The starting design is a 70-residue helical minibinder, modelled against a phage integrase from Bacilli, possibly a single domain of that protein. All structures and binding outcomes described here are computational predictions, not measurements.

Target sequence: MEVIPETSLENHHRKIVFEMLFYTGLRIGELEALTWKHVDLKKNQITIEKTLIYKTKNDWYLSTPKTKTAYRTIGIGKKLSEKLNKWKELQGRIGNFEFVCQLDETFTSPYCFSNWLKGYAEKAGVRKIKLHSLRHSHVAMLVEQNIQPLVIKERLGHSNIQITIGTYGHLYAKSDEQIVNVLN

Starting design: SLDFVEMFIKKQIKKGREFIEELKKNGLKDNEEARKEARKQILIFKLLKESGVYEEEIKEIIKKFEDFLN

Predicted structure:
Amino acid sequence: MEVIPETSLENHHRKIVFEMLFYTGLRIGELEALTWKHVDLKKNQITIEKTLIYKTKNDWYLSTPKTKTAYRTIGIGKKLSEKLNKWKELQGRIGNFEFVCQLDETFTSPYCFSNWLKGYAEKAGVRKIKLHSLRHSHVAMLVEQNIQPLVIKERLGHSNIQITIGTYGHLYAKSDEQIVNVLN
Amino acid sequence: SLDFVEMFIKKQIKKGREFIEELKKNGLKDNEEARKEARKQILIFKLLKESGVYEEEIKEIIKKFEDFLN
């Protein structure tokens, strides 16, 4: 029987959560509400259906999306899928959990993730990094790669960064010269 | 764990500095494609500024691109 130290398991848990936030652009509540039923590691896709509304460990609920665009299926990279599969294996040694980010019978508070992220930032010699900053960095990565604005918008669902996406949409638009070339 | 975020931002800062230097050296102020790319760089760095990582360097780069466009 393989024994996994508690600190090692918690480190794997924190790492997969932060990598998911950065490489998917999910909000922390969407990630915590993600179940294994909504993860397709063969197709490298996840489906976002609910979000965790967390007040205390004894006062939380799962909220459904208010708009159709918040309910969405997004692709993930092969490398992230491999890491998720490895995490599923490790999590399975502790128990049969419904939720991807579950470590026991309760949800980890978003406050805990924020505090852990702050601690990692201090160790790396950086000032501060917030959970929502991982989502913004994800969008910056997609803009840098010239991903279509509508694709980014659909991937993020309902988003507080819609003004920034709107600005990108105006920059992405083809010039009149480019349009005339297509018509010729 | 946070290395992937810091590395991405550091890489973008290096690219941004190299790009603004190239724009100056090649006199591309009136080139519309260069101006579009400069505006895109400002957007990228405004998104990355929210991280709090390398904030002063990011502010500097945004200012340099804004000056290029003016």

The binder lays its first two helices across a largely helical surface. Near its N-terminus, L2 rests against target L117, Y120 and A121, while F4, V5 and F8 gather around target F22. Binder K15 forms a salt bridge with target E144. Along the second helix, K36 and R39 meet target L171, K40 hydrogen-bonds to target N146, and L43, I44, L47 and L48 cover a patch that includes target V139, A140 and V143. In the following loop, V53 touches target V126 and I129. Each mutant is compared with the parent, the best design up to that point, and every change is in the binder.

The first mutant, Q41R, ranks higher than the starting design and becomes the parent. Position 41 lies in the second helix, where neither glutamine nor arginine keeps a steady hold on the target. The added positive charge may suit the nearby target E144, but the contacts do not explain the gain.

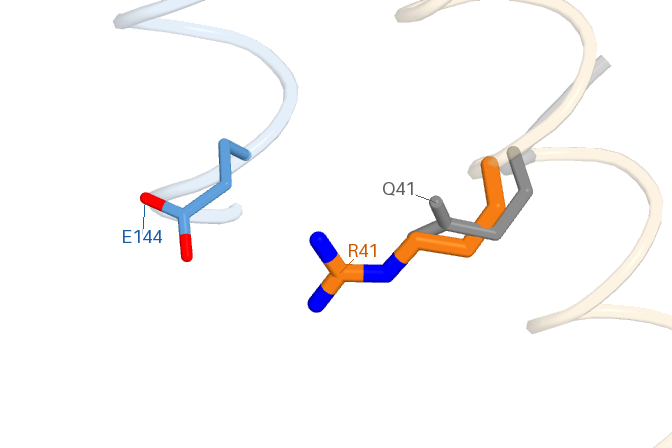
Q41R near target E144, with the old side chain in gray, the new one in orange and target residues in blue. Each close-up shows one of several predicted models, with close polar atoms joined by dashes; some don't hold up in repeat predictions, and the text doesn't count them.

With L2V and S51Y together, predicted binding is much weaker. Valine at position 2 keeps target Y120 but no longer reaches L117. At the end of the second helix, S51 makes a backbone hydrogen bond to target I129; tyrosine instead spreads over target V126, I129, S133 and S137 and forms new hydrogen bonds, while binder L48 loses target S137. Either change could be responsible, and the added contacts bring no net benefit.

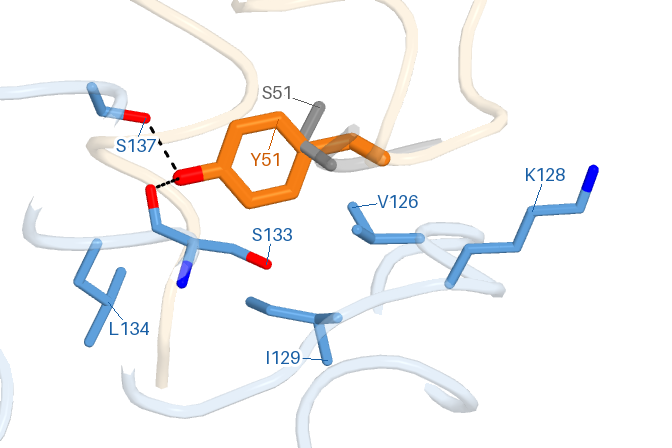
S51Y with target V126, K128, I129, S133, L134 and S137.

The pair K15H and K40S is strongly disfavored by the calculation. In the parent, K15 pairs with target E144, and K40 lies along target V143 while hydrogen-bonding to N146. Shorter, largely uncharged side chains would struggle to do the same, but the mutant cannot be placed reliably on the target, so its contacts are unknown.

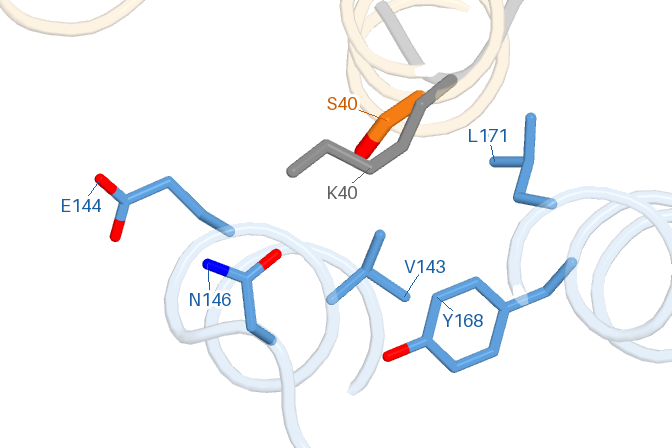
K40S with target V143, E144, N146, Y168 and L171.

Combining K15Y, R41Y and G52W is predicted to be very damaging. Tyrosine 15 gives up the salt bridge to target E144, and tyrosine 41, like the arginine, finds no lasting partner. In the loop, tryptophan covers target V126 and I129, where glycine only grazed V126. The lost positive charges may matter, as may the loss of glycine's backbone freedom.

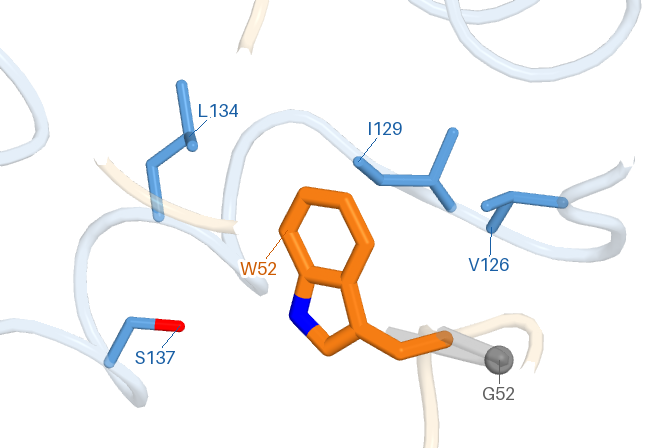
G52W with target V126, I129, L134 and S137.

A mutant bearing L47Y and V53F ranks higher, and both changes pass into the parent. Tyrosine 47 keeps target H136 but trades V139, A140 and T164 for I161. At position 53, valine in the parent touches target V126, whereas phenylalanine also reaches A121 and A124. A broad ring plausibly suits the shallow surface formed by these small side chains, although this mutant cannot separate the two changes.

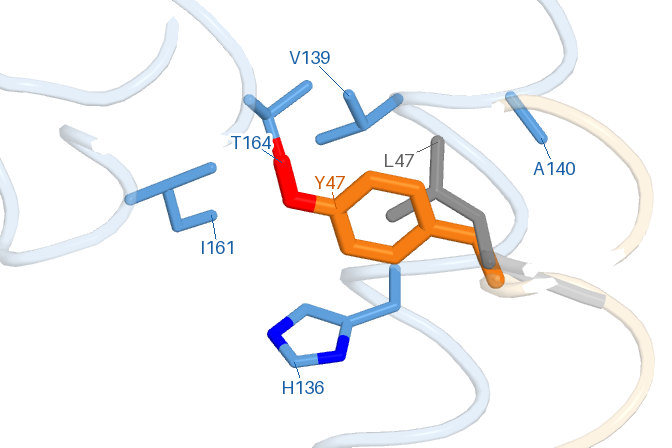
L47Y with target H136, V139, A140, I161 and T164.

E6D with K40F is far less likely to bind, by the model. E6, in the first helix, only brushes target A124, while K40 offers target N146 a hydrogen bond that phenylalanine cannot. As with the earlier mutant lacking K40, no dependable binding arrangement emerges. This suggests that the lysine matters, though a second change accompanies its removal both times.

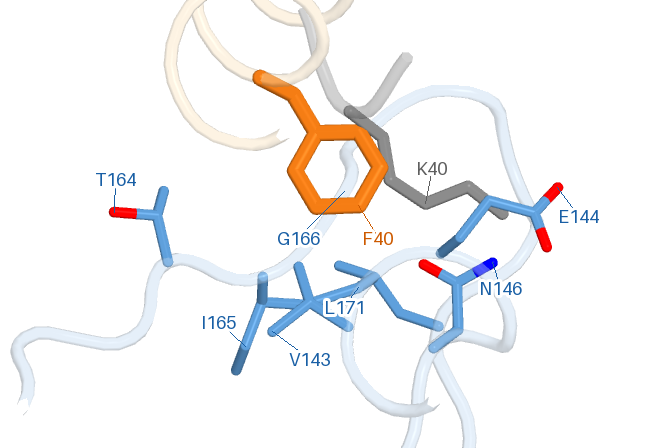
K40F with target V143, E144, N146, T164 and L171.

The reversion Y47L is predicted to be tolerated, ranking about level with the parent, which keeps its tyrosine. Leucine gives up target I161 and recovers V139, A140 and T164, still touching H136. Since either side chain serves here, the earlier gain from L47Y and V53F probably belongs to the phenylalanine.

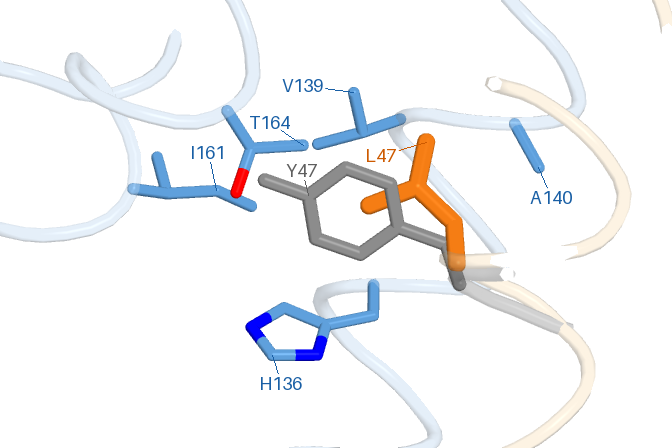
Y47L with target H136, V139, A140, I161 and T164.

When V5I, K15R and F53M are introduced, the design ranks far lower. Isoleucine 5 retains target F22 and adds S137, and arginine 15 preserves the salt bridge to target E144. The visible loss is at position 53, where methionine holds target V126 but lets go of A121 and A124. That makes F53M the likeliest cause, without clearing the other two.

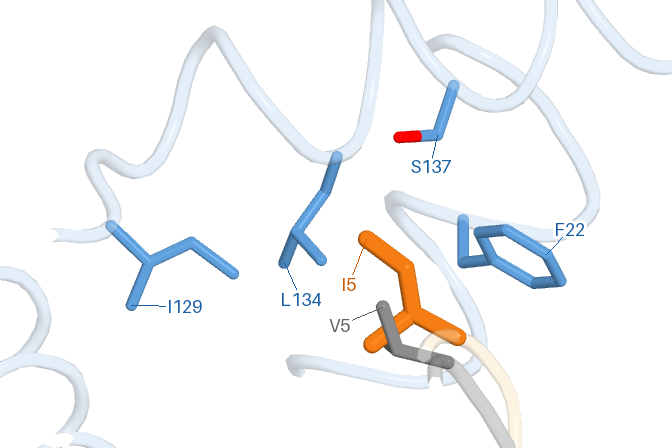
V5I with target F22, I129, L134 and S137.

S1D, at the N-terminus, is disfavored by the calculation. Serine only skims target K15 and Y120, and aspartate does little more, also skimming W116 and forming no salt bridge. Other contacts shift: binder L2 loses target A121, and F53 exchanges target A124 for Y120. The new charge may unsettle the neighboring hydrophobic contacts.

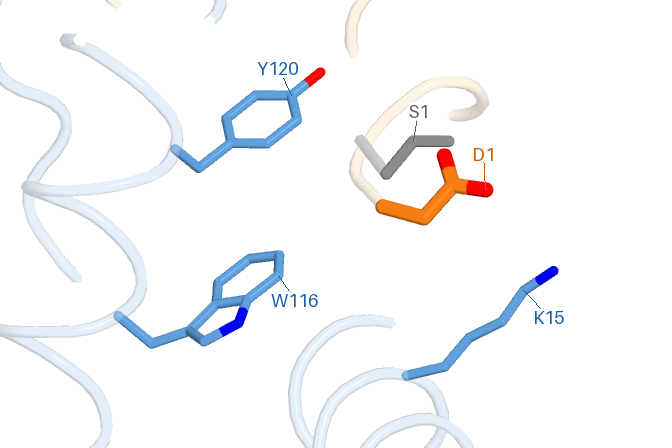
S1D with target K15, W116 and Y120.

Predicted binding is weaker for E6V with Y47S. Valine 6 loses the glutamate's faint contact with target A124. Serine 47 hardly reaches target H136, A140 and T164, leaving exposed a surface that tyrosine or leucine helps to cover. Position 47 thus appears to need some bulk, although E6V may contribute.

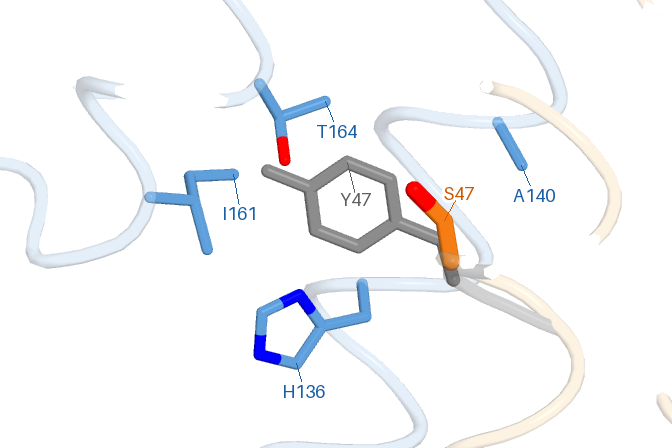
Y47S with target H136, A140, I161 and T164.

The mutant carrying K49R, F53H and E55D ranks much lower. Arginine 49 loses the lysine's marginal contact with target K128. Histidine 53, smaller and more polar than phenylalanine, lies against target V126 and I129 and leaves A121 and A124. In the third helix, the shorter aspartate 55 lacks the glutamate's salt bridge to target K128. Both the hydrophobic and the ionic loss are plausible causes.

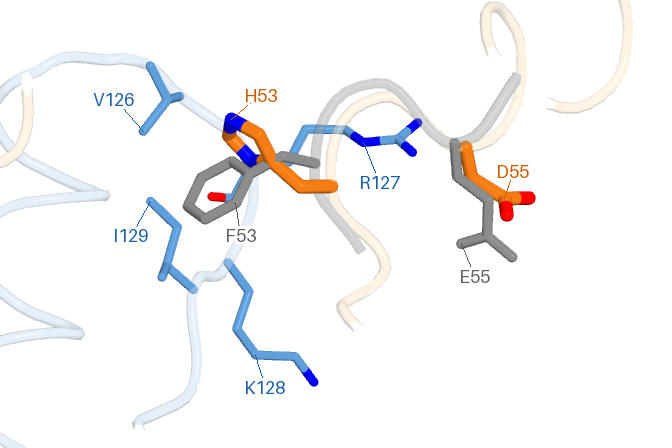
F53H and E55D with target V126, R127, K128 and I129, the old binder laid onto the new pose.

E56D is predicted to be neutral and is not carried forward. Neither acid at this third-helix position engages the target consistently. Binder F53 also slips from target A124, so that contact alone seems dispensable.

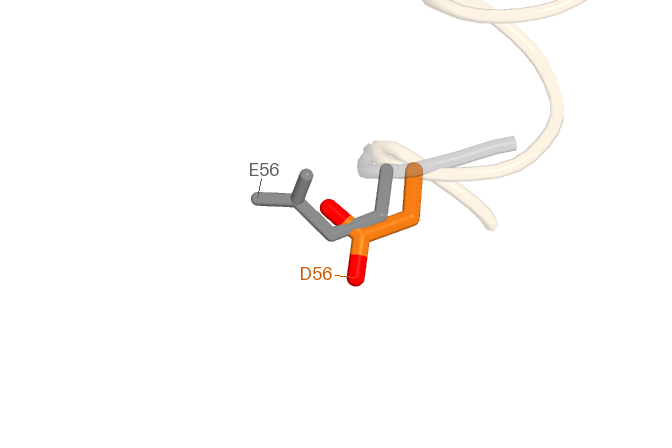
E56D, with no target residue close enough to be drawn.

Pairing L2V with E6D is predicted to be severely damaging. Valine 2 retains target Y120 but loses L117 and A121, while aspartate 6 gives up only a glancing contact with target A124. Both mutants containing L2V fare badly, which points toward the shortened leucine, but so do both containing E6D.

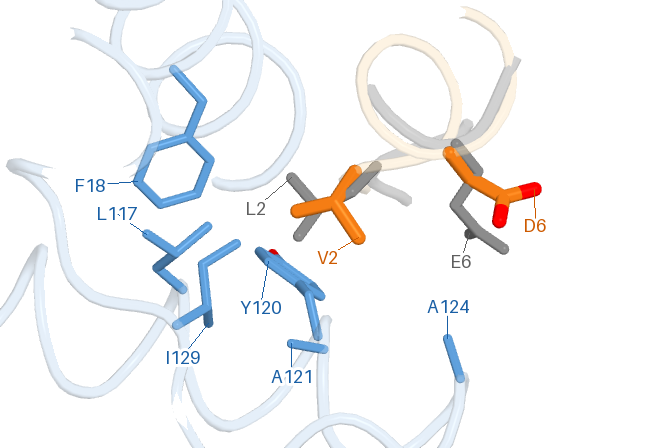
L2V and E6D with target F18, L117, Y120, A121, A124 and I129.

The combination of V5L, K11E and Y47L is favored by the calculation and becomes the parent. Leucine 5 meets target F22 as valine did, position 11 stays clear of the target with either charge, and leucine 47 regains target V139, A140 and T164. Because Y47L alone was neutral, the gain probably involves the changes in the first helix. Leucine favors a helix more than valine does, which could help, but the contacts do not settle the matter.

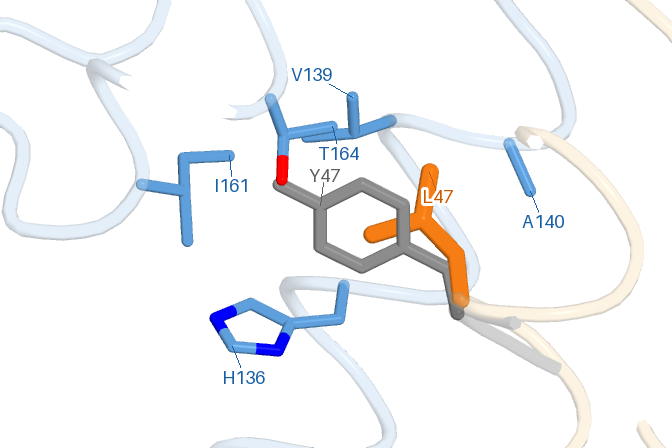
Y47L with target H136, V139, A140, I161 and T164.

K36R with E55K leaves predicted binding about the same, and the parent is retained. Arginine 36 stays against target L171 and adds K174, but lacks the lysine's hydrogen bonds to the backbone of target L171 and A173. Lysine 55 forfeits the salt bridge to target K128. Unless the effects cancel, these polar links contribute little, which turns suspicion toward F53H in the mutant that also carried E55D.

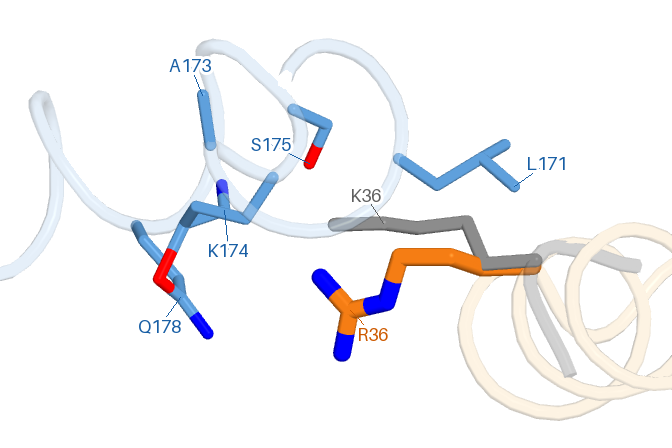
K36R with target L171, A173, K174, S175 and Q178.

With L2A, predicted binding is far weaker. Leucine sits among target F18, L117, Y120 and A121, whereas alanine reaches only Y120. This isolated change echoes the valine mutants and suggests that position 2 needs a side chain long enough to fill that hydrophobic hollow.

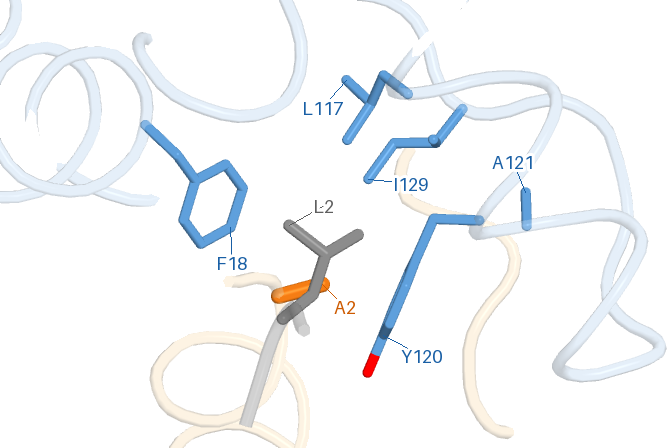
L2A with target F18, L117, Y120, A121 and I129.

The best design overall is the parent formed by V5L, K11E and Y47L. It differs from the start by V5L, K11E, Q41R and V53F, ranks far higher, and has a confidently predicted interface.

Final design: SLDFLEMFIKEQIKKGREFIEELKKNGLKDNEEARKEARKRILIFKLLKESGFYEEEIKEIIKKFEDFLN

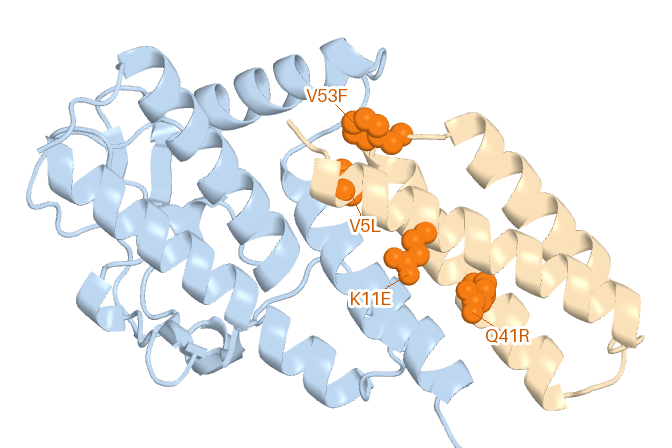
The final complex, with the target in pale blue, the binder in pale orange and the side chains that differ from the start as orange spheres.

For this target, the predictions favor well-fitted hydrophobic side chains: leucine at binder position 2 against target F18, L117, Y120 and A121; phenylalanine at 53 over target A121, A124 and V126; and leucine or tyrosine at 47 beside target H136. Binder F4, L5 and F8 surround target F22, and L43, I44 and L48 complete the interface, though of these only position 5 was varied. The predictions also favor arginine over glutamine at 41 and, on evidence from combined changes, keeping K15 opposite target E144 and K40 beside target N146. Binder positions 36, 55 and 56 appear more forgiving. The predictions disfavor shortening L2 and placing aspartate at position 1 and, less certainly, serine at 47, methionine or histidine at 53, and large aromatic residues at 51 or 52.